The target is a DUF2383 domain-containing protein from Eubacteriales.

Target sequence: MTGNIELLNYIHQNSEMGQDAINQLIPIVEDDTFKQNLESQFNEYKKIYNKAKTKIQEMDKDAKGINPLSKASSYMMINLKTLLNKSPSHISEMLIQGSTMGTVDITKKLQEYNDADKEILDLGNQLLQFEQRNIEELKRFLH

Starting minibinder sequence: SSEELKELEDQLHEVIGEFIETDSLEEAEELLEEFEELLQEYAEVAEEEGDADDENTVINLRRNFYMTKFALEKNQ

This is the structural model for those sequences.
Amino acid sequence: MTGNIELLNYIHQNSEMGQDAINQLIPIVEDDTFKQNLESQFNEYKKIYNKAKTKIQEMDKDAKGINPLSKASSYMMINLKTLLNKSPSHISEMLIQGSTMGTVDITKKLQEYNDADKEILDLGNQLLQFEQRNIEELKRFLH
Amino acid sequence: SSEELKELEDQLHEVIGEFIETDSLEEAEELLEEFEELLQEYAEVAEEEGDADDENTVINLRRNFYMTKFALEKNQ
């Protein structure tokens, strides 16, 4: 049995988490250049999310969203608005750490499900390459 | 997920709710320590049971924990 649906579900959920995280931060960022970077990153996650969703549907399956506990935990960061250091350098470093963990996690998933179809492995590598580019772009906001 | 994971999920939901409602940095740090302990227990049970969805939940919770912890550490 190939790991097609398992890898697609991870990609779909991870890209949803990425969209949620970015969308929560856009309102608190005041720098226009940083905000435009975040909007670009949101759109990249959305593209990967939609590709994964489409492929799951082609397999006659329903795409699973992130579970309620995962969703609830994502709100912990948003409620730090009064406690969070909102400087571009702090926010970018926080996002770099998140994307770095994401590169490790997708790398492990690609190795775990290395028997998945090439098209699905290619989508996972697209997510990995995007996370790597995201880290490089975010470095521009470090002080 | 199993009954054991559901119990831990209920506890994690309660800690998250308290964290969202607090405006005390000291209380937020204490709640993160409690979250970390529950997350470790959840991760051990999820690994033992081997369900891919539960393991993905661990990945999500762990990432959100570390990002939140980082956000608080620079708030001084």
């Amino acid at each position: 049995m190939t790991g097609n649906i398992e890898l697609l579900n991870y990609i779909h959920q991870n890209s949803e988490m990425g969209q949620d995280a970015i969308n929560q931060l856009i309102p608190i960022v005041e720098d226009d250049t940083f905000k435009q970077n975040l909007e670009s990153q949101f759109n990249e996650y959305k593209k990967i999310y939609n590709k994964a969703k489409t492929k799951i549907q082609e397999m006659d399956k329903d795409a699973k969203g992130i579970n309620p506990l995962s969703k609830a935990s994502s709100y912990m960061m948003i409620n730090l608005k009064t406690l969070l250091n909102k400087s571009p350098s702090h926010i970018s470093e926080m996002l770099i750490q998140g994307s770095t963990m994401g590169t490790v996690d997708i790398t492990k998933k690609l190795q775990e499900y290395n028997d998945a179809d090439k098209e699905i492995l290619d989508l996972g590598n697209q997510l990995l390459q995007f996370e790597q580019r995201n880290i490089e772009e975010l470095k521009r906001f470090l002080h | 997920s199993s009954e054991e994971l559901k119990e831990l999920e209920d506890q994690l939901h309660e800690v998250i709710g308290e964290f969202i409602e607090t405006d005390s940095l000291e209380e937020a740090e204490e709640l993160l320590e409690e979250f970390e302990e529950l997350l470790q227990e959840y991760a051990e049970v999820a690994e033992e049971e081997g369900d891919a969805d539960d393991e993905n939940t661990v990945i999500n919770l762990r990432r959100n924990f570390y990002m939140t912890k980082f956000a608080l550490e620079k708030n001084q």

All structures and changes in binding described here are computational predictions, not measurements.

## Step 1: D53G

D53G, in binder helix 3, leaves predicted binding essentially unchanged. The aspartate forms a salt bridge with target K64, whereas glycine has no stable contact with the target. The ion pair apparently contributes little, and the starting design remains the parent for the next substitution.

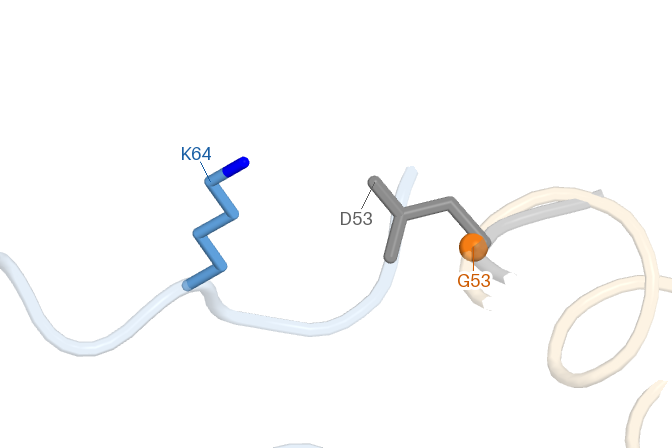
D53G near target K64, with the old side chain in gray, the new residue in orange and the target's residues in blue. Dashes in these pictures mark polar contacts in a single prediction; the text follows the consensus of the predictions, so the two can differ.

## Step 2: D53S

Predicted binding is also unchanged with D53S. Serine, like glycine, gives up the bridge to target K64 without finding another partner, again suggesting that the charge is dispensable. The parent keeps D53.

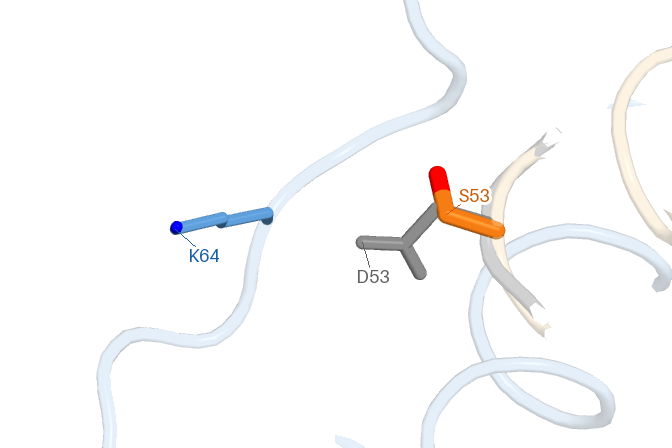
D53S beside target K64.

## Step 3: A71Q

A71Q, late in helix 3, improves predicted binding. Alanine only grazes target L80, L84, H90 and M94, while the longer glutamine rests against H90 and M94 and hydrogen bonds to H90. Nearby, binder N75 gains a hydrogen bond to the backbone of target T82, although binder L72 and N75 lose their packing against target L83. Glutamine probably suits this partly polar site by combining reach with an amide tip. This variant becomes the parent.

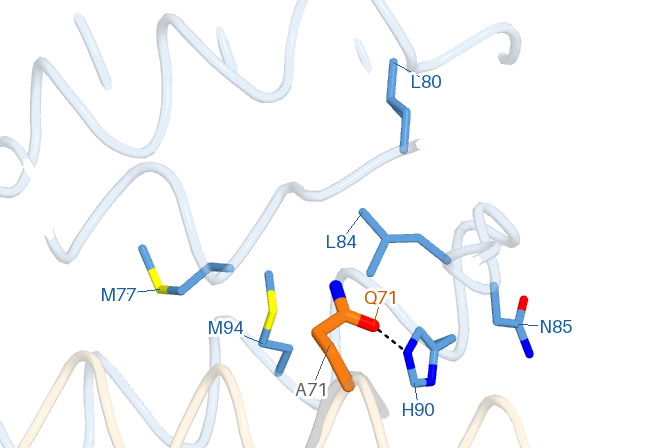
A71Q among target L80, L84, H90 and M94.

## Step 4: F70W

Predicted binding improves with F70W, at the adjacent position. Both rings lie against target H90, E93, M94 and Q97, so the larger indole may cover the same patch more fully. Elsewhere, binder D53 and R63 gain hydrogen bonds to target Q13 and Y10, respectively, and a few other contacts lapse. F70W is carried forward, making the parent A71Q+F70W.

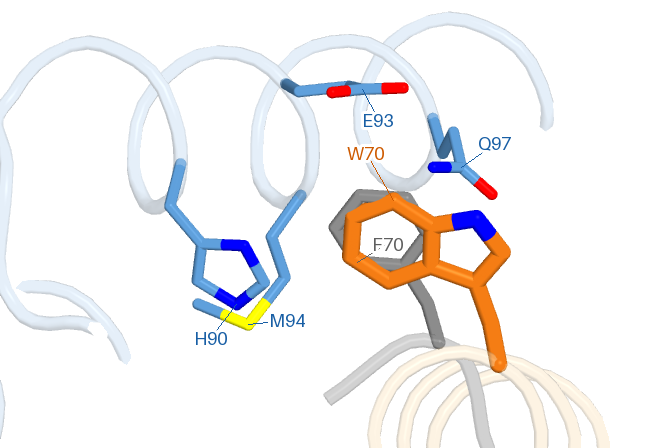
F70W against target H90, E93, M94 and Q97.

## Step 5: N56T

With N56T, early in helix 3, predicted binding stays about the same. Asparagine touches target Y10 and hydrogen bonds to target K109. Threonine keeps the Y10 contact and exchanges the hydrogen bond for packing against target Q13, seemingly an even trade. The substitution is not retained.

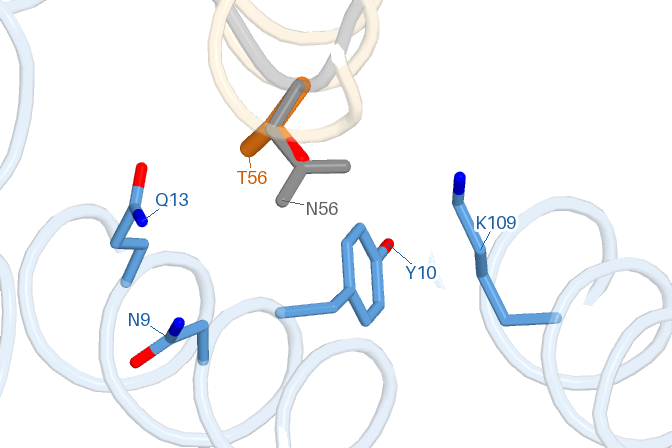
N56T with target N9, Y10, Q13 and K109.

## Step 6: F19T

F19T, in helix 1, makes no appreciable difference to predicted binding. Threonine preserves phenylalanine's contact with target M76 and also meets target L80, while binder I20 picks up M76. An aromatic ring appears unnecessary here, and the parent stays as it is.

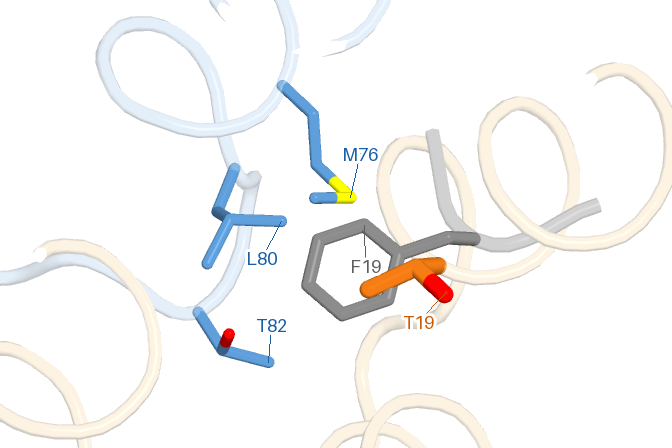
F19T near target M76, L80 and T82.

## Step 7: R63W

R63W, midway along helix 3, reduces predicted binding. Arginine hydrogen bonds to target Y10 and N14, lies along M101 and forms a salt bridge with D105. Tryptophan instead contacts target M17, A21, M77, G98 and M101 and hydrogen bonds to the G98 backbone. These largely nonpolar contacts seem not to compensate for the lost polar network, so R63 is kept.

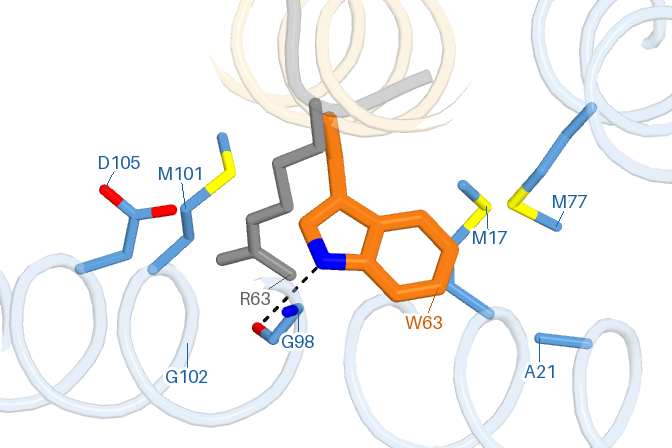
R63W among target M17, A21, M77, G98, M101 and D105.

## Step 8: A52D

Predicted binding is unchanged by A52D, early in helix 3. Alanine makes only marginal contact with target E6 and Y113, whereas aspartate sits against E6 and hydrogen bonds to target N9. That gain may be offset by bringing two acidic groups together and by the loss of the bond between binder N56 and target K109. A52D is set aside.

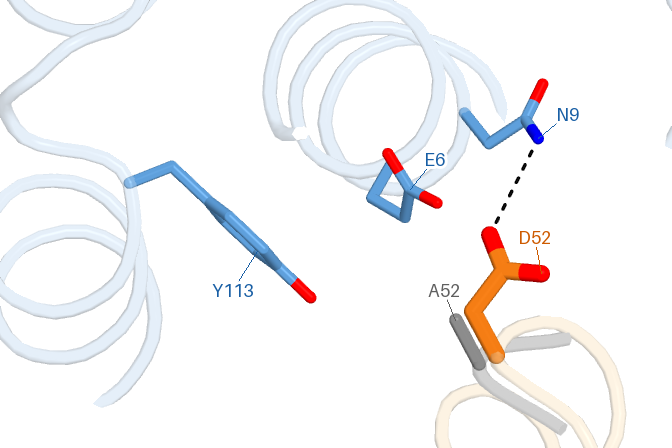
A52D near target E6, N9 and Y113.

## Step 9: Q71L

Q71L greatly reduces predicted binding. In the parent, the glutamine hydrogen bonds to target H90 and the backbone of target M77. Leucine can form neither side-chain bond and contacts target L80 and K86 instead, while binder W70 loses contact with H90. The result suggests that position 71 needs its amide, and that bulk alone is insufficient. Q71 stays.

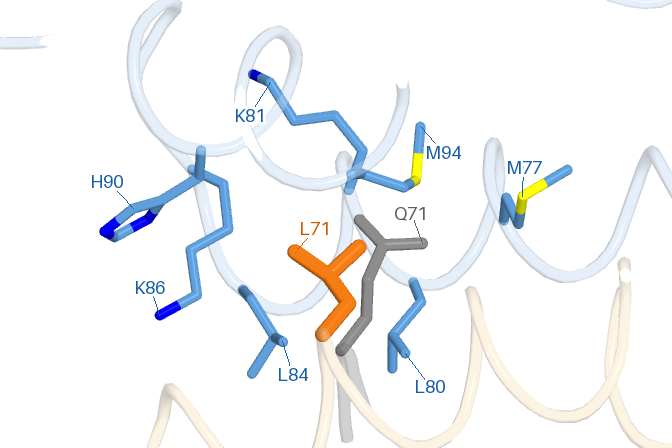
Q71L with target M77, L80, K86, H90 and M94.

## Step 10: F19L

F19L leaves predicted binding level with the parent's and is not adopted. Leucine touches target M76 as phenylalanine does, and binder I20 again gains a contact there. Together with F19T, this points to a helix 1 position that tolerates smaller side chains.

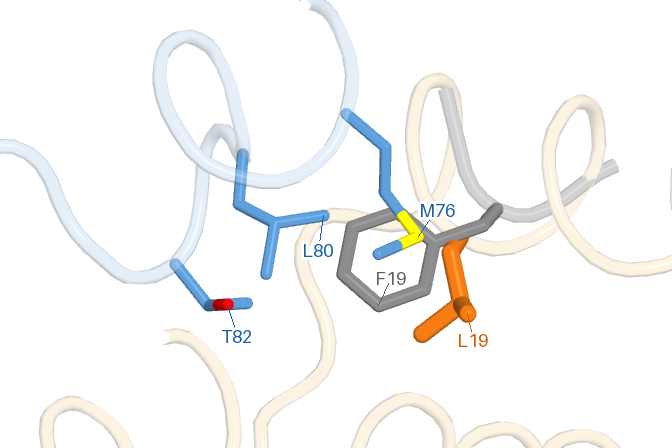
F19L near target M76, L80 and T82.

## Step 11: F35G

Predicted binding is reduced by F35G, in helix 2. The phenylalanine ring rests on target M76, but glycine makes no lasting contact. Binder F65 gains a contact with M76, yet binder R63 loses its hydrogen bond to target Y10. Removing the ring probably leaves a gap, and glycine may also loosen the helix. The parent retains F35.

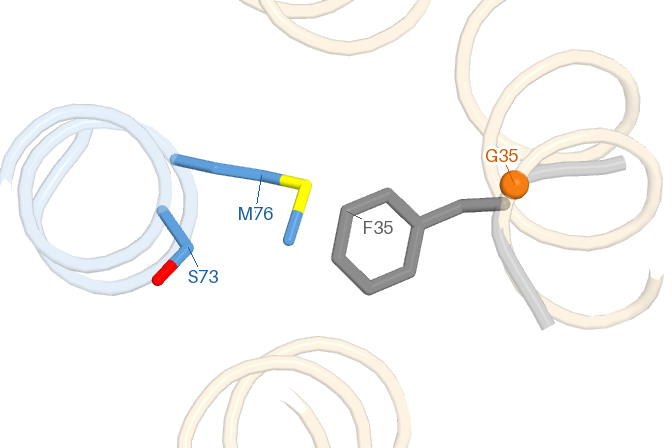
F35G beside target S73 and M76.

## Step 12: L25E

L25E, also in helix 2, has no clear effect on predicted binding. Neither leucine nor glutamate engages the target consistently, which may be why the added charge is tolerated. It is not carried forward.

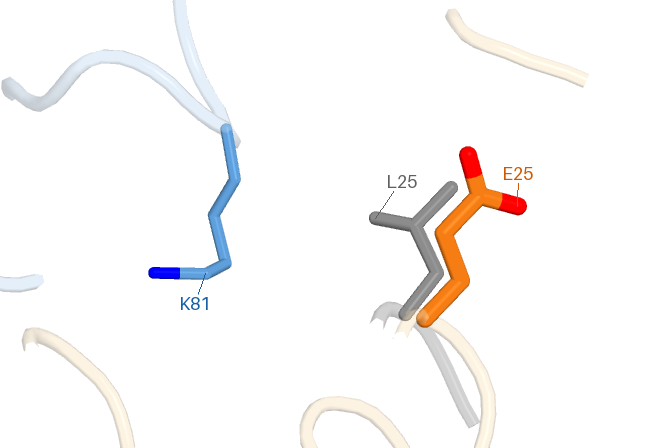
L25E shown with target K81.

## Step 13: K74Y

After K74Y, near the end of helix 3, predicted binding is unchanged. Lysine just brushes target E93, while tyrosine leans on target H90. The new contact may add little because binder W70 and Q71 already engage that histidine. The parent keeps K74.

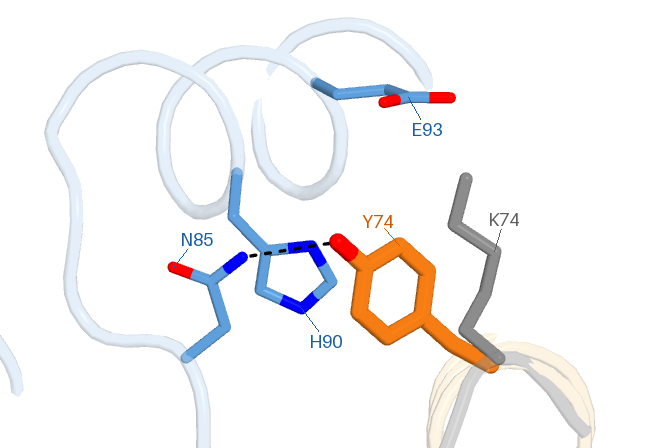
K74Y near target N85, H90 and E93.

## Step 14: R63M

Predicted binding is sharply reduced with R63M. Methionine maintains contact with target M101 but loses arginine's hydrogen bonds to target Y10 and N14 and its salt bridge with D105. Both replacements at position 63 thus remove the polar network, and tryptophan's additional contacts may explain its smaller penalty. Arginine is retained.

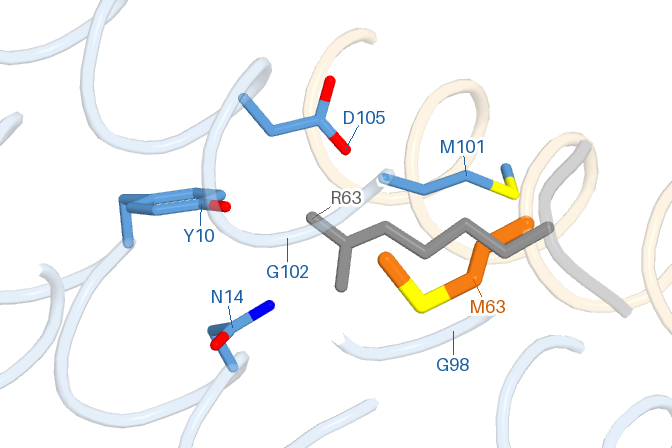
R63M among target Y10, N14, M101 and D105.

## Step 15: T68L

T68L, in helix 3, reduces predicted binding. Threonine touches target M76 and hydrogen bonds to the backbone of target M77. Leucine contacts both methionines but lacks the hydroxyl, and binder N60 and R63 lose their hydrogen bonds to target S70 and Y10, respectively. The missing bond, a shift caused by the extra bulk, or both could be responsible. T68 remains.

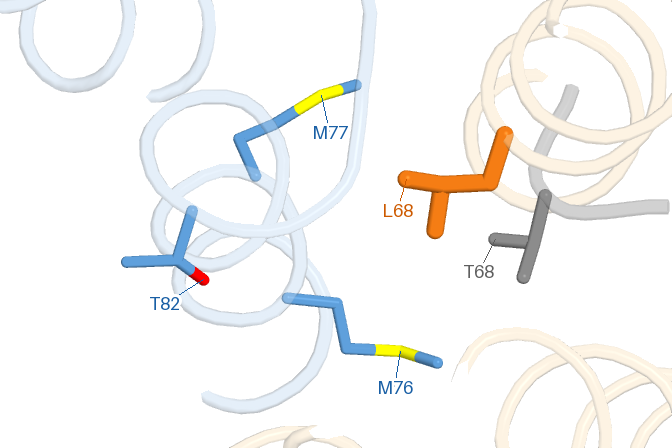
T68L beside target M76, M77 and T82.

## Step 16: N60F

N60F, in helix 3, improves predicted binding. Asparagine contacts target M17 and S70 and hydrogen bonds to S70. Phenylalanine gives up that bond but spreads across target Y10, Q13, N14 and M17. Binder N56 also gains a hydrogen bond to target Q13, and binder I59 meets target Y10 and D105. The broader packing plausibly outweighs the lost bond, and the substitution is kept.

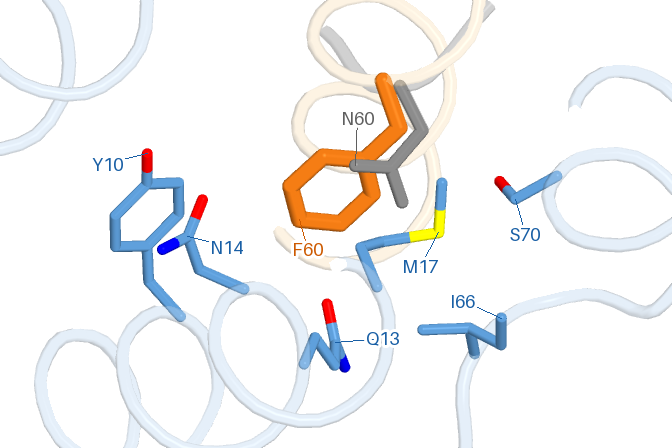
N60F with target Y10, Q13, N14, M17 and S70.

## Final design

The best design is N60F+F70W+Q71 in residue terms, that is, the start with N60F+F70W+A71Q. Its predicted binding is greatly improved over the start, and its interface is modelled with confidence.

Final sequence: SSEELKELEDQLHEVIGEFIETDSLEEAEELLEEFEELLQEYAEVAEEEGDADDENTVIFLRRNFYMTKWQLEKNQ

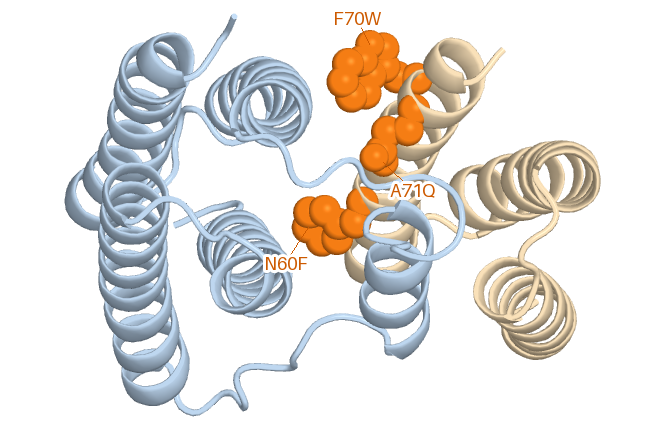
The final complex, with the target in pale blue, the binder in pale orange and the side chains that differ from the start as orange spheres.

## What the predictions favor

Binder helix 3 carries most of the modelled interface. The predictions favor large aromatic side chains at two of its positions: phenylalanine at 60, facing target Y10, Q13, N14 and M17, and tryptophan at 70, facing target H90, E93, M94 and Q97. They also favor specific polar groups: arginine at 63 for target Y10, N14 and D105, glutamine at 71 for target H90 and the M77 backbone, and threonine over leucine at 68. From helix 2, phenylalanine at 35 supports the contact with target M76. Binder I16, N64 and M67 also line the interface, but their contributions are untested.

Binder positions 19, 25, 52, 53, 56 and 74 accept the substitutions tried without clear gain or loss. The predictions argue against stripping F35 to glycine and against hydrophobic replacements for binder R63, T68 or Q71, even though the facing target surface is rich in methionine.